# Substitutions in a nanobody against a Nocardia ketosteroid isomerase family protein

The binder covered a mostly helical surface on its target, a ketosteroid isomerase family protein from an unclassified Nocardia. Serines and arginines lay beside a patch of aromatic and aliphatic side chains, with a short stretch of strand at the edge.

Target sequence: MSATPHRERDLEAVRFQRSRGRSFTTLYFAQLTARQSTLELWYAEDAQLTVGDTPYVGTTAIFEQLVRFPQAGYNVNAIDVQSDIASSTLLRATGNLMLDGTPDARPFETSFTLNSSSMIADQTFQGI

Starting nanobody: EVQLVESGGGLVQAGGSLRLSCVASGIDVERDAIAWYRQPPGNERDWVATIFGHLSLYADSVKGRFTVSRDNAKNTLYLQMNSLEPEDTATYYCWDMDNDIWGQGTLVTVSS

Co-folded model of the target and the binder:
Amino acid sequence: MSATPHRERDLEAVRFQRSRGRSFTTLYFAQLTARQSTLELWYAEDAQLTVGDTPYVGTTAIFEQLVRFPQAGYNVNAIDVQSDIASSTLLRATGNLMLDGTPDARPFETSFTLNSSSMIADQTFQGI
Amino acid sequence: EVQLVESGGGLVQAGGSLRLSCVASGIDVERDAIAWYRQPPGNERDWVATIFGHLSLYADSVKGRFTVSRDNAKNTLYLQMNSLEPEDTATYYCWDMDNDIWGQGTLVTVSS
Repeated sequence: MSATPHRERDLEAVRFQRSRGRSFTTLYFAQLTARQSTLELWYAEDAQLTVGDTPYVGTTAIFEQLVRFPQAGYNVNAIDVQSDIASSTLLRATGNLMLDGTPDARPFETSFTLNSSSMIADQTFQGI
Repeated sequence: EVQLVESGGGLVQAGGSLRLSCVASGIDVERDAIAWYRQPPGNERDWVATIFGHLSLYADSVKGRFTVSRDNAKNTLYLQMNSLEPEDTATYYCWDMDNDIWGQGTLVTVSS
């Protein structure tokens, strides 16, 4: 028996998961940079966003904090997607951001924990 | 093979309504993130709306007037456009973000 068909199916599943993570990440940062109020719809009602060491709980508080981020372009370099036993998904995006009016890129990282309904239940954001 | 085909464009008076369709093949409209974009004459493409899982996302300029939806049995997305304004005149495209495939577009002209 050949392992090649199983390896190809495994690689196909990994490519599909990364494509979904890319779509999620692309849409998220598009909404963030445009300050779209529909960002609130991404979050579970009791979700928590932690920026650095400061937590924000609930969709309204989270959106209010997100629109206070300085205007920047986000260049996502890597996306890691993992699903756990409880049907939760961990999505971690890393890259560089460029604040408007500055030449310097800064590293950033954000991690999302998605619940079984694909809503953000928890998020951390570093580098902003 | 993945293919998206838009239809339903035409000439409509300001204040009127129009429903655009995006028929997909080779993909599952229920699974993919699919967006509507529009390109006004002589301008760049602008984001209009996206459907992604449970999310229906809209540009501020169309919020409250436009609605995205899908019919999974027909593998089709719709863009219902109400209260149309001359500024909505554009070629409307659907885009499958997961496969990076665009349709050919459908022209909407809104007259004063």

All structures and binding outcomes here were computed, and none was measured. Residues are numbered sequentially along each chain, not by an antibody scheme.

Initially, the binder's CDR1 loop met target F16 and R20, CDR2 covered the hydrophobic patch around target F24, L27, L41 and W42, and CDR3 lay along the helix from target S19 to L27. Each candidate was made from, and compared with, the best design so far, called the baseline.

Candidate 1. D98P replaced a CDR3 aspartate that hydrogen-bonded to target S19 and S23 and formed a salt bridge with target R20. The substitution made for a worse predicted binder. No reliable pose emerged, but proline cannot reproduce those polar bonds, and their loss probably went uncompensated here.

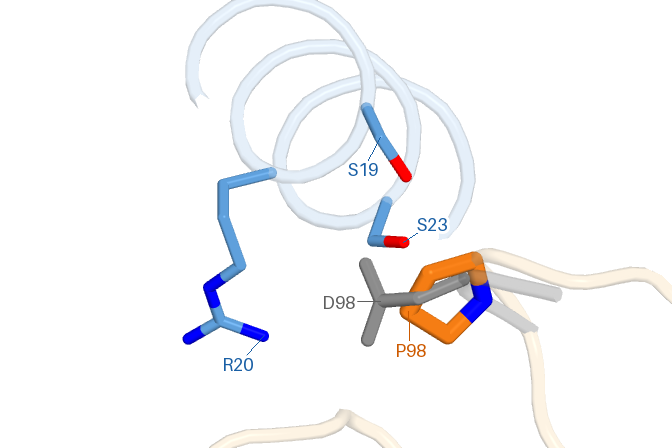
D98P is overlaid on the baseline pose, with the old side chain gray, the new one orange, and target S19, R20 and S23 blue. Throughout, dashed lines are the polar contacts of just the one model drawn; some don't hold up in repeat predictions, and the text doesn't count them.

Candidate 2. T50K/D98S changed the same aspartate and a CDR2 threonine resting on target L27. After these substitutions, predicted affinity was far lower, and the binder could not be placed with confidence. A charge beside leucine and the loss of the salt bridge were both plausible costs.

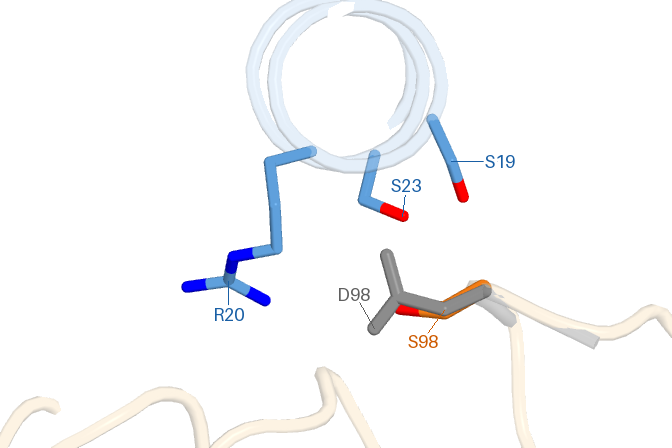
D98S is overlaid on the baseline pose near target S19, R20 and S23.

Candidate 3. D98N exchanged the carboxylate facing target S19, R20 and S23 for an amide. Following this substitution, the modelled complex showed greatly impaired binding and no dependable geometry. Since asparagine is similar in size but neutral, the charge probably mattered in this baseline.

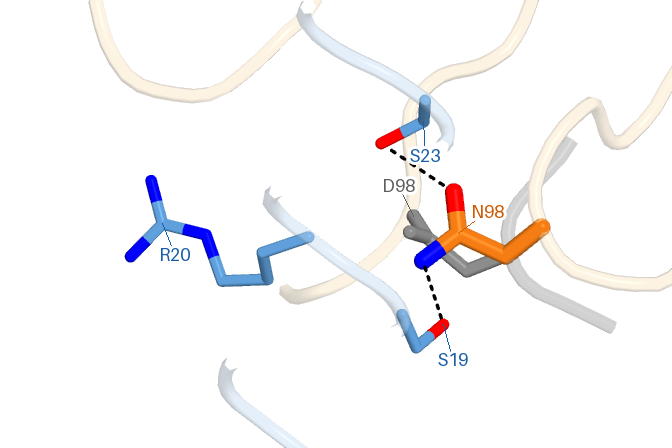
D98N is shown with target S19, R20 and S23.

Candidate 4. R31G removed a CDR1 side chain that lay against target F16, at a residue whose backbone hydrogen-bonded to target R20. With R31G included, the binder was expected to outbind the baseline, and the substitution was carried forward. The backbone bond survived, and binder D98 gained packing against target S19. Removing a positive charge near target R20, or freeing the backbone, may have helped.

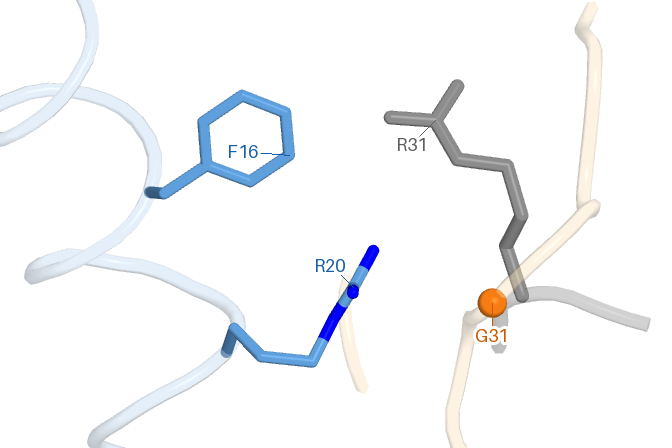
R31G is shown with target F16 and R20.

Candidate 5. F52P/L57V altered two CDR2 residues, the phenylalanine touching target R20, F24 and L27 and the leucine touching target Q31. Against the baseline, the pair was predicted to lose heavily on binding. The pose was uncertain, but smaller side chains probably covered less of the hydrophobic patch, and proline may have distorted the loop.

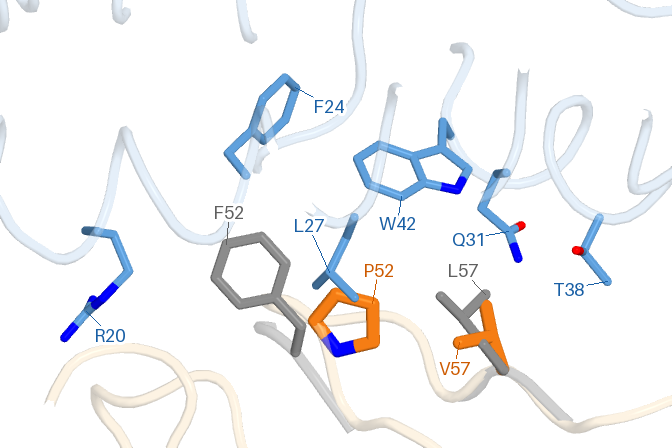
F52P/L57V is overlaid on the baseline pose near target R20, F24, L27 and Q31.

Candidate 6. L57F/M97E changed the leucine beside target Q31 and a CDR3 methionine lying across target T26 and L27. Upon these substitutions, the complex was predicted to form far less readily, with no settled arrangement. Placing glutamate against a largely nonpolar surface could have been costly, although the two effects were not separated.

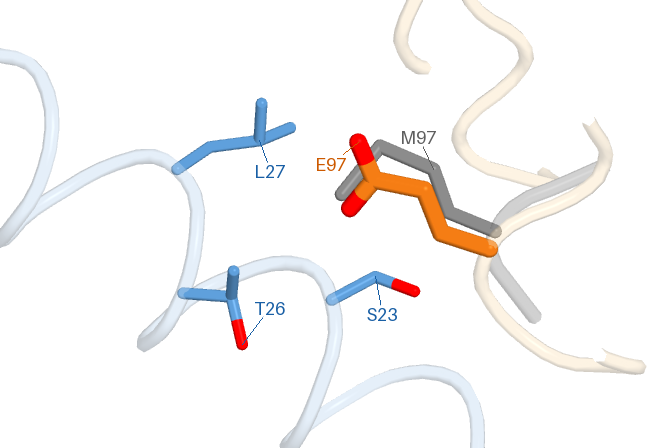
M97E is overlaid on the baseline pose near target S23, T26 and L27.

Candidate 7. D32R/L57E replaced a CDR1 aspartate, then salt-bridged to target R20, and the leucine against target Q31. The pair made for a much worse predicted binder, whose contacts could not be assigned. Arginine may have repelled target R20, while glutamate brought a charge to the edge of the hydrophobic patch.

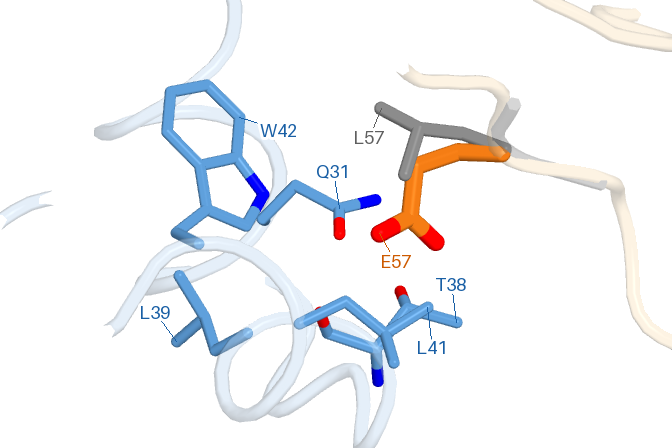
L57E is overlaid on the baseline pose near target Q31, T38, L41 and W42.

Candidate 8. F52I/H54F changed the ring against target R20, F24 and L27, along with a histidine that touched target M119 and hydrogen-bonded to the backbone of target L41. Afterward, computed affinity was far lower, and no trustworthy pose remained. Isoleucine lacks a broad aromatic face and phenylalanine cannot make histidine's hydrogen bond, so either could have contributed.

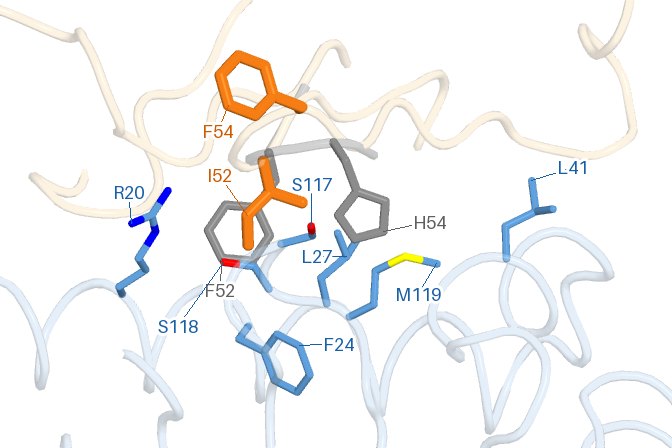
F52I/H54F is shown with target R20, F24, L27, L41 and M119.

Candidate 9. L57F/D98P replaced the leucine touching target Q31 and the aspartate engaging target S19, R20 and S23. Following these substitutions, the modelled complex showed improved binding, and both entered the baseline. Binder F57 reached target Q31, T38 and W42, while P98 rested against target S19 and R22. Binder A33 gained packing against target S23 and L27 and a backbone hydrogen bond to that serine, although binder G31 and H54 lost their hydrogen bonds. Broader packing may have outweighed the lost polar bonds. Both substitutions had appeared in losing candidates, which suggests that their value depended on the surrounding sequence.

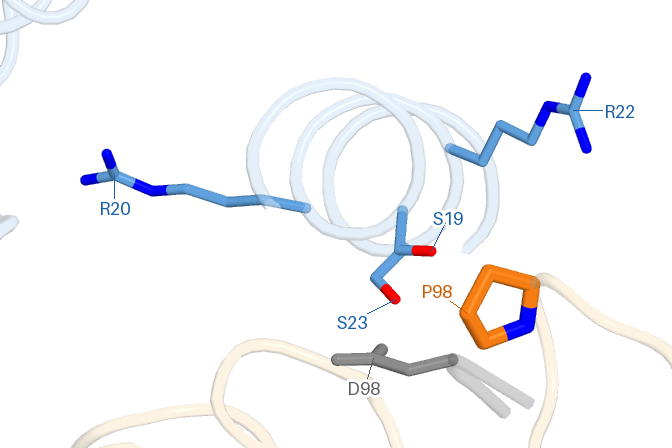
D98P is shown with target S19, R20, R22 and S23.

Candidate 10. A33W enlarged the CDR1 alanine that sat against target S23 and L27. With this substitution included, the binder was expected to underperform the baseline badly. It had no clear placement, probably because an indole ring could not fit where the backbone approached the helix so closely.

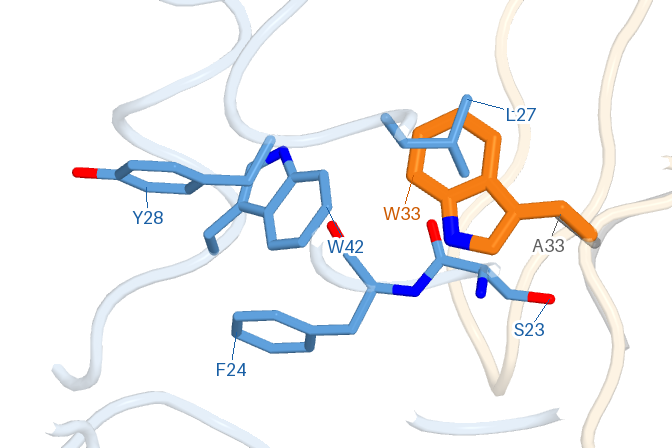
A33W is overlaid on the baseline pose near target S23, F24, L27 and W42.

Candidate 11. T50H/F57R changed the threonine on target L27 and the ring spanning target Q31, T38 and W42. Against the baseline, the pair lost by a wide margin in predicted binding. The new contacts were unresolved, but histidine may have crowded target L27, and arginine may have replaced the aromatic packing poorly.

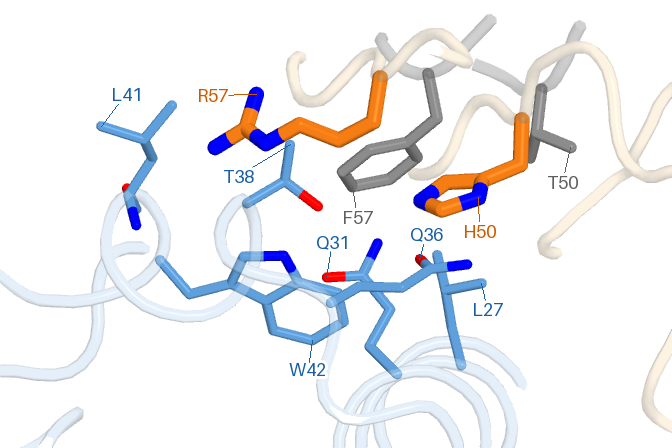
T50H/F57R is shown with target L27, Q31, T38 and W42.

Candidate 12. N99G removed a CDR3 side chain that only grazed target S19. Upon this substitution, the complex was predicted to form about as readily, and the baseline was kept. Glycine made no lasting contact. Binder D28 picked up target F16, while binder H54 traded packing on target M119 for a hydrogen bond to the backbone of target L41. The asparagine had apparently contributed little.

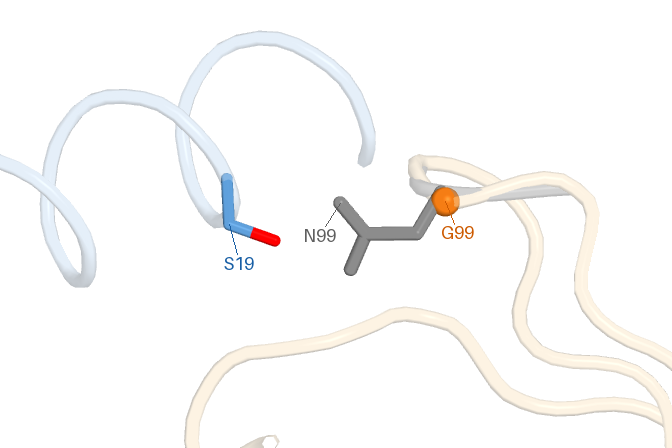
N99G is shown with target S19.

Candidate 13. A33Q/F57L replaced the alanine against target S23 and L27 and the phenylalanine against target Q31, T38 and W42. Together they made for a far worse predicted binder, without a reliable pose. Glutamine may have been too large for the tight site, and returning to leucine probably gave up some packing.

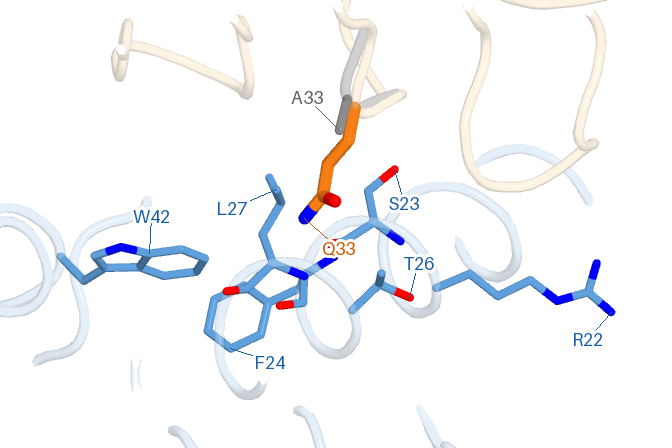
A33Q is overlaid on the baseline pose near target S23, T26 and L27.

Candidate 14. F52V/L55M changed the phenylalanine now touching target S23, F24, L27 and W42, and the leucine on target L41 and W42. After these substitutions, expected affinity was far lower, and the binding geometry was uncertain. Valine probably could not fill the ring's space, though the more flexible methionine may also have carried a cost.

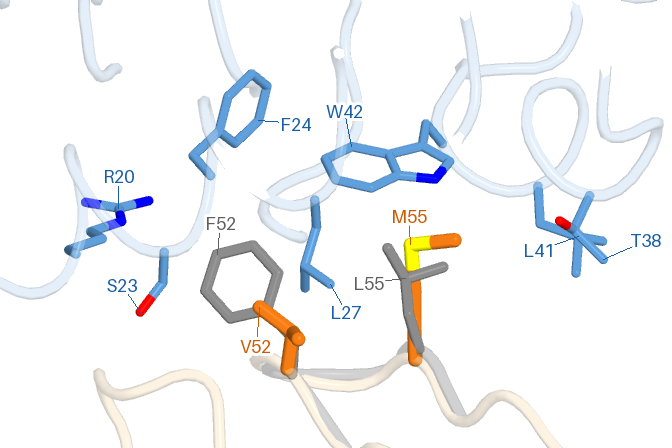
F52V/L55M is overlaid on the baseline pose near target F24, L27, L41 and W42.

Candidate 15. S56K/N99D altered a CDR2 serine with no consistent target contact and the asparagine that brushed target S19. Following the pair, the complex showed improved predicted binding, and both were carried forward. Binder D99 formed a salt bridge with target R22, while K56 found no steady partner. Binder D28 gained contact with target F16, and target L27 now met binder F57 rather than A33. The salt bridge was a plausible explanation, but neither substitution was tested alone.

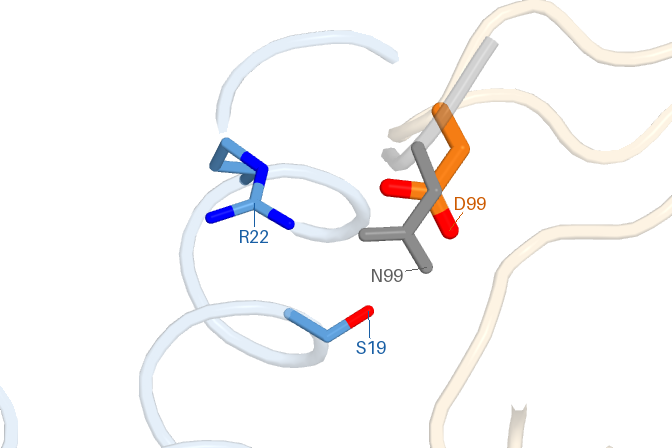
N99D is shown with target S19 and R22.

Candidate 16. D32Y replaced the CDR1 aspartate, which now hydrogen-bonded to target S19. With tyrosine there, the binder was expected to fall far short of the baseline. The new residue kept a hydrogen bond to target S19 and also leaned against it, but binder D28 lost target F16 and binder M97 lost target T26. The ring may have displaced neighboring contacts, and it also removed a negative charge near the target's arginines.

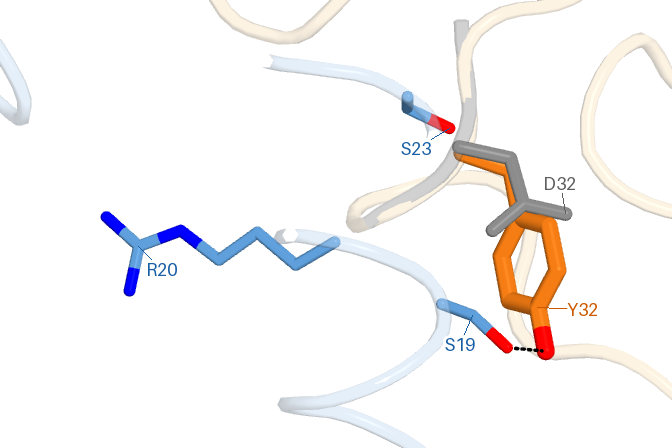
D32Y is shown with target S19, R20 and S23.

Candidate 17. L55I/P98W changed the leucine on target L41 and W42 and the proline against target R22. Against the baseline, the pair was predicted to lose by a large margin, and no pose was convincing. Isoleucine's different branching could have spoiled the fit, or tryptophan could have crowded the helix.

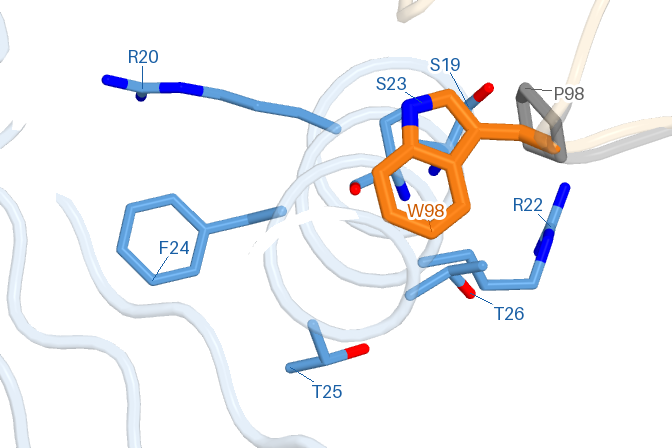
P98W is overlaid on the baseline pose near target S19, R22, S23 and T26.

Candidate 18. A33P replaced the alanine that touched target S23 and hydrogen-bonded to it through the backbone. Upon this substitution, the complex was expected to form much less readily. Its structure was uncertain, but proline adds bulk, restricts the backbone and lacks an amide hydrogen, any of which could have disrupted that close approach.

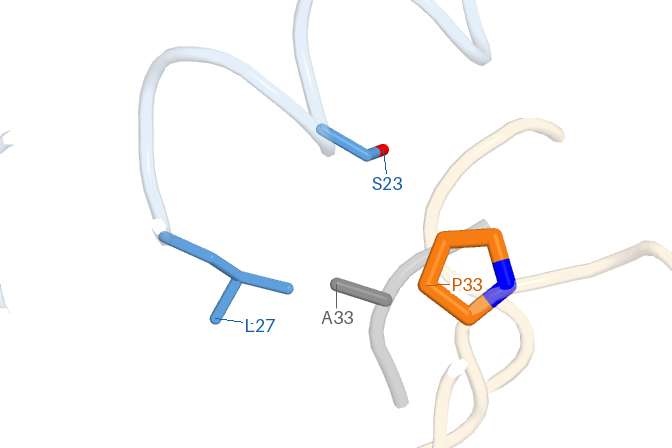
A33P is shown with target S23 and L27.

Candidate 19. A33L/P98L put leucines in place of the alanine at target S23 and the proline at target R22. This made for a far worse predicted binder, with no dependable placement. The result was consistent with crowding at binder position 33, although losing proline's rigidity may also have mattered.

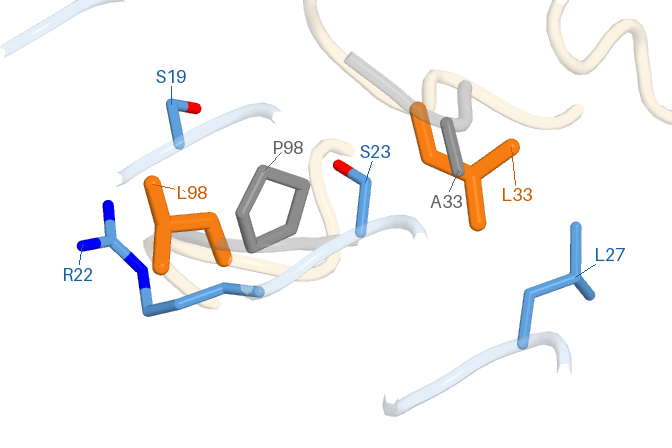
A33L/P98L is overlaid on the baseline pose near target S19, R22, S23 and L27.

The best design was candidate 15, carrying R31G/S56K/L57F/D98P/N99D. Its predicted binding was far better than that of the starting nanobody, and its interface was modelled with confidence.

Final sequence: EVQLVESGGGLVQAGGSLRLSCVASGIDVEGDAIAWYRQPPGNERDWVATIFGHLKFYADSVKGRFTVSRDNAKNTLYLQMNSLEPEDTATYYCWDMPDDIWGQGTLVTVSS

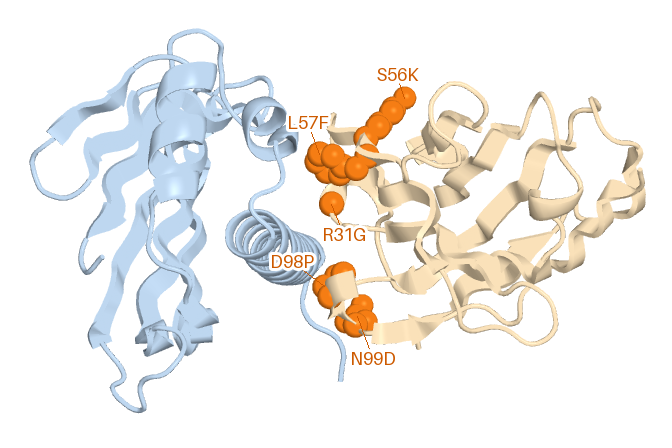
The final complex is shown with the target pale blue, the binder pale orange, and side chains that differ from the start as orange spheres.

The predictions favored broad hydrophobic coverage from CDR2. Binder F52 covered target S23, F24, L27 and W42, binder L55 met target L41 and W42, and binder F57 spanned target L27, Q31, T38 and W42. Alongside them, binder H54 touched target S118 and M119, and M97 in CDR3 covered target T26 and L27. Candidates that shrank the rings at 52 and 57 or put charges into this patch fared poorly, although all of that evidence came from paired substitutions.

Along the polar stretch of helix, the predictions favored compact and acidic binder residues: glycine at 31, alanine at 33 against target S23, aspartate at 32 beside target S19, and aspartate at 99, introduced alongside K56, opposite target R22. Proline at 98 was favored only in the company of G31 and F57, and aspartate was preferred there in the starting design. The clearest changes to avoid, each tested alone, were tryptophan or proline at 33, tyrosine at 32, and removal of the charge at 98 without supporting changes elsewhere.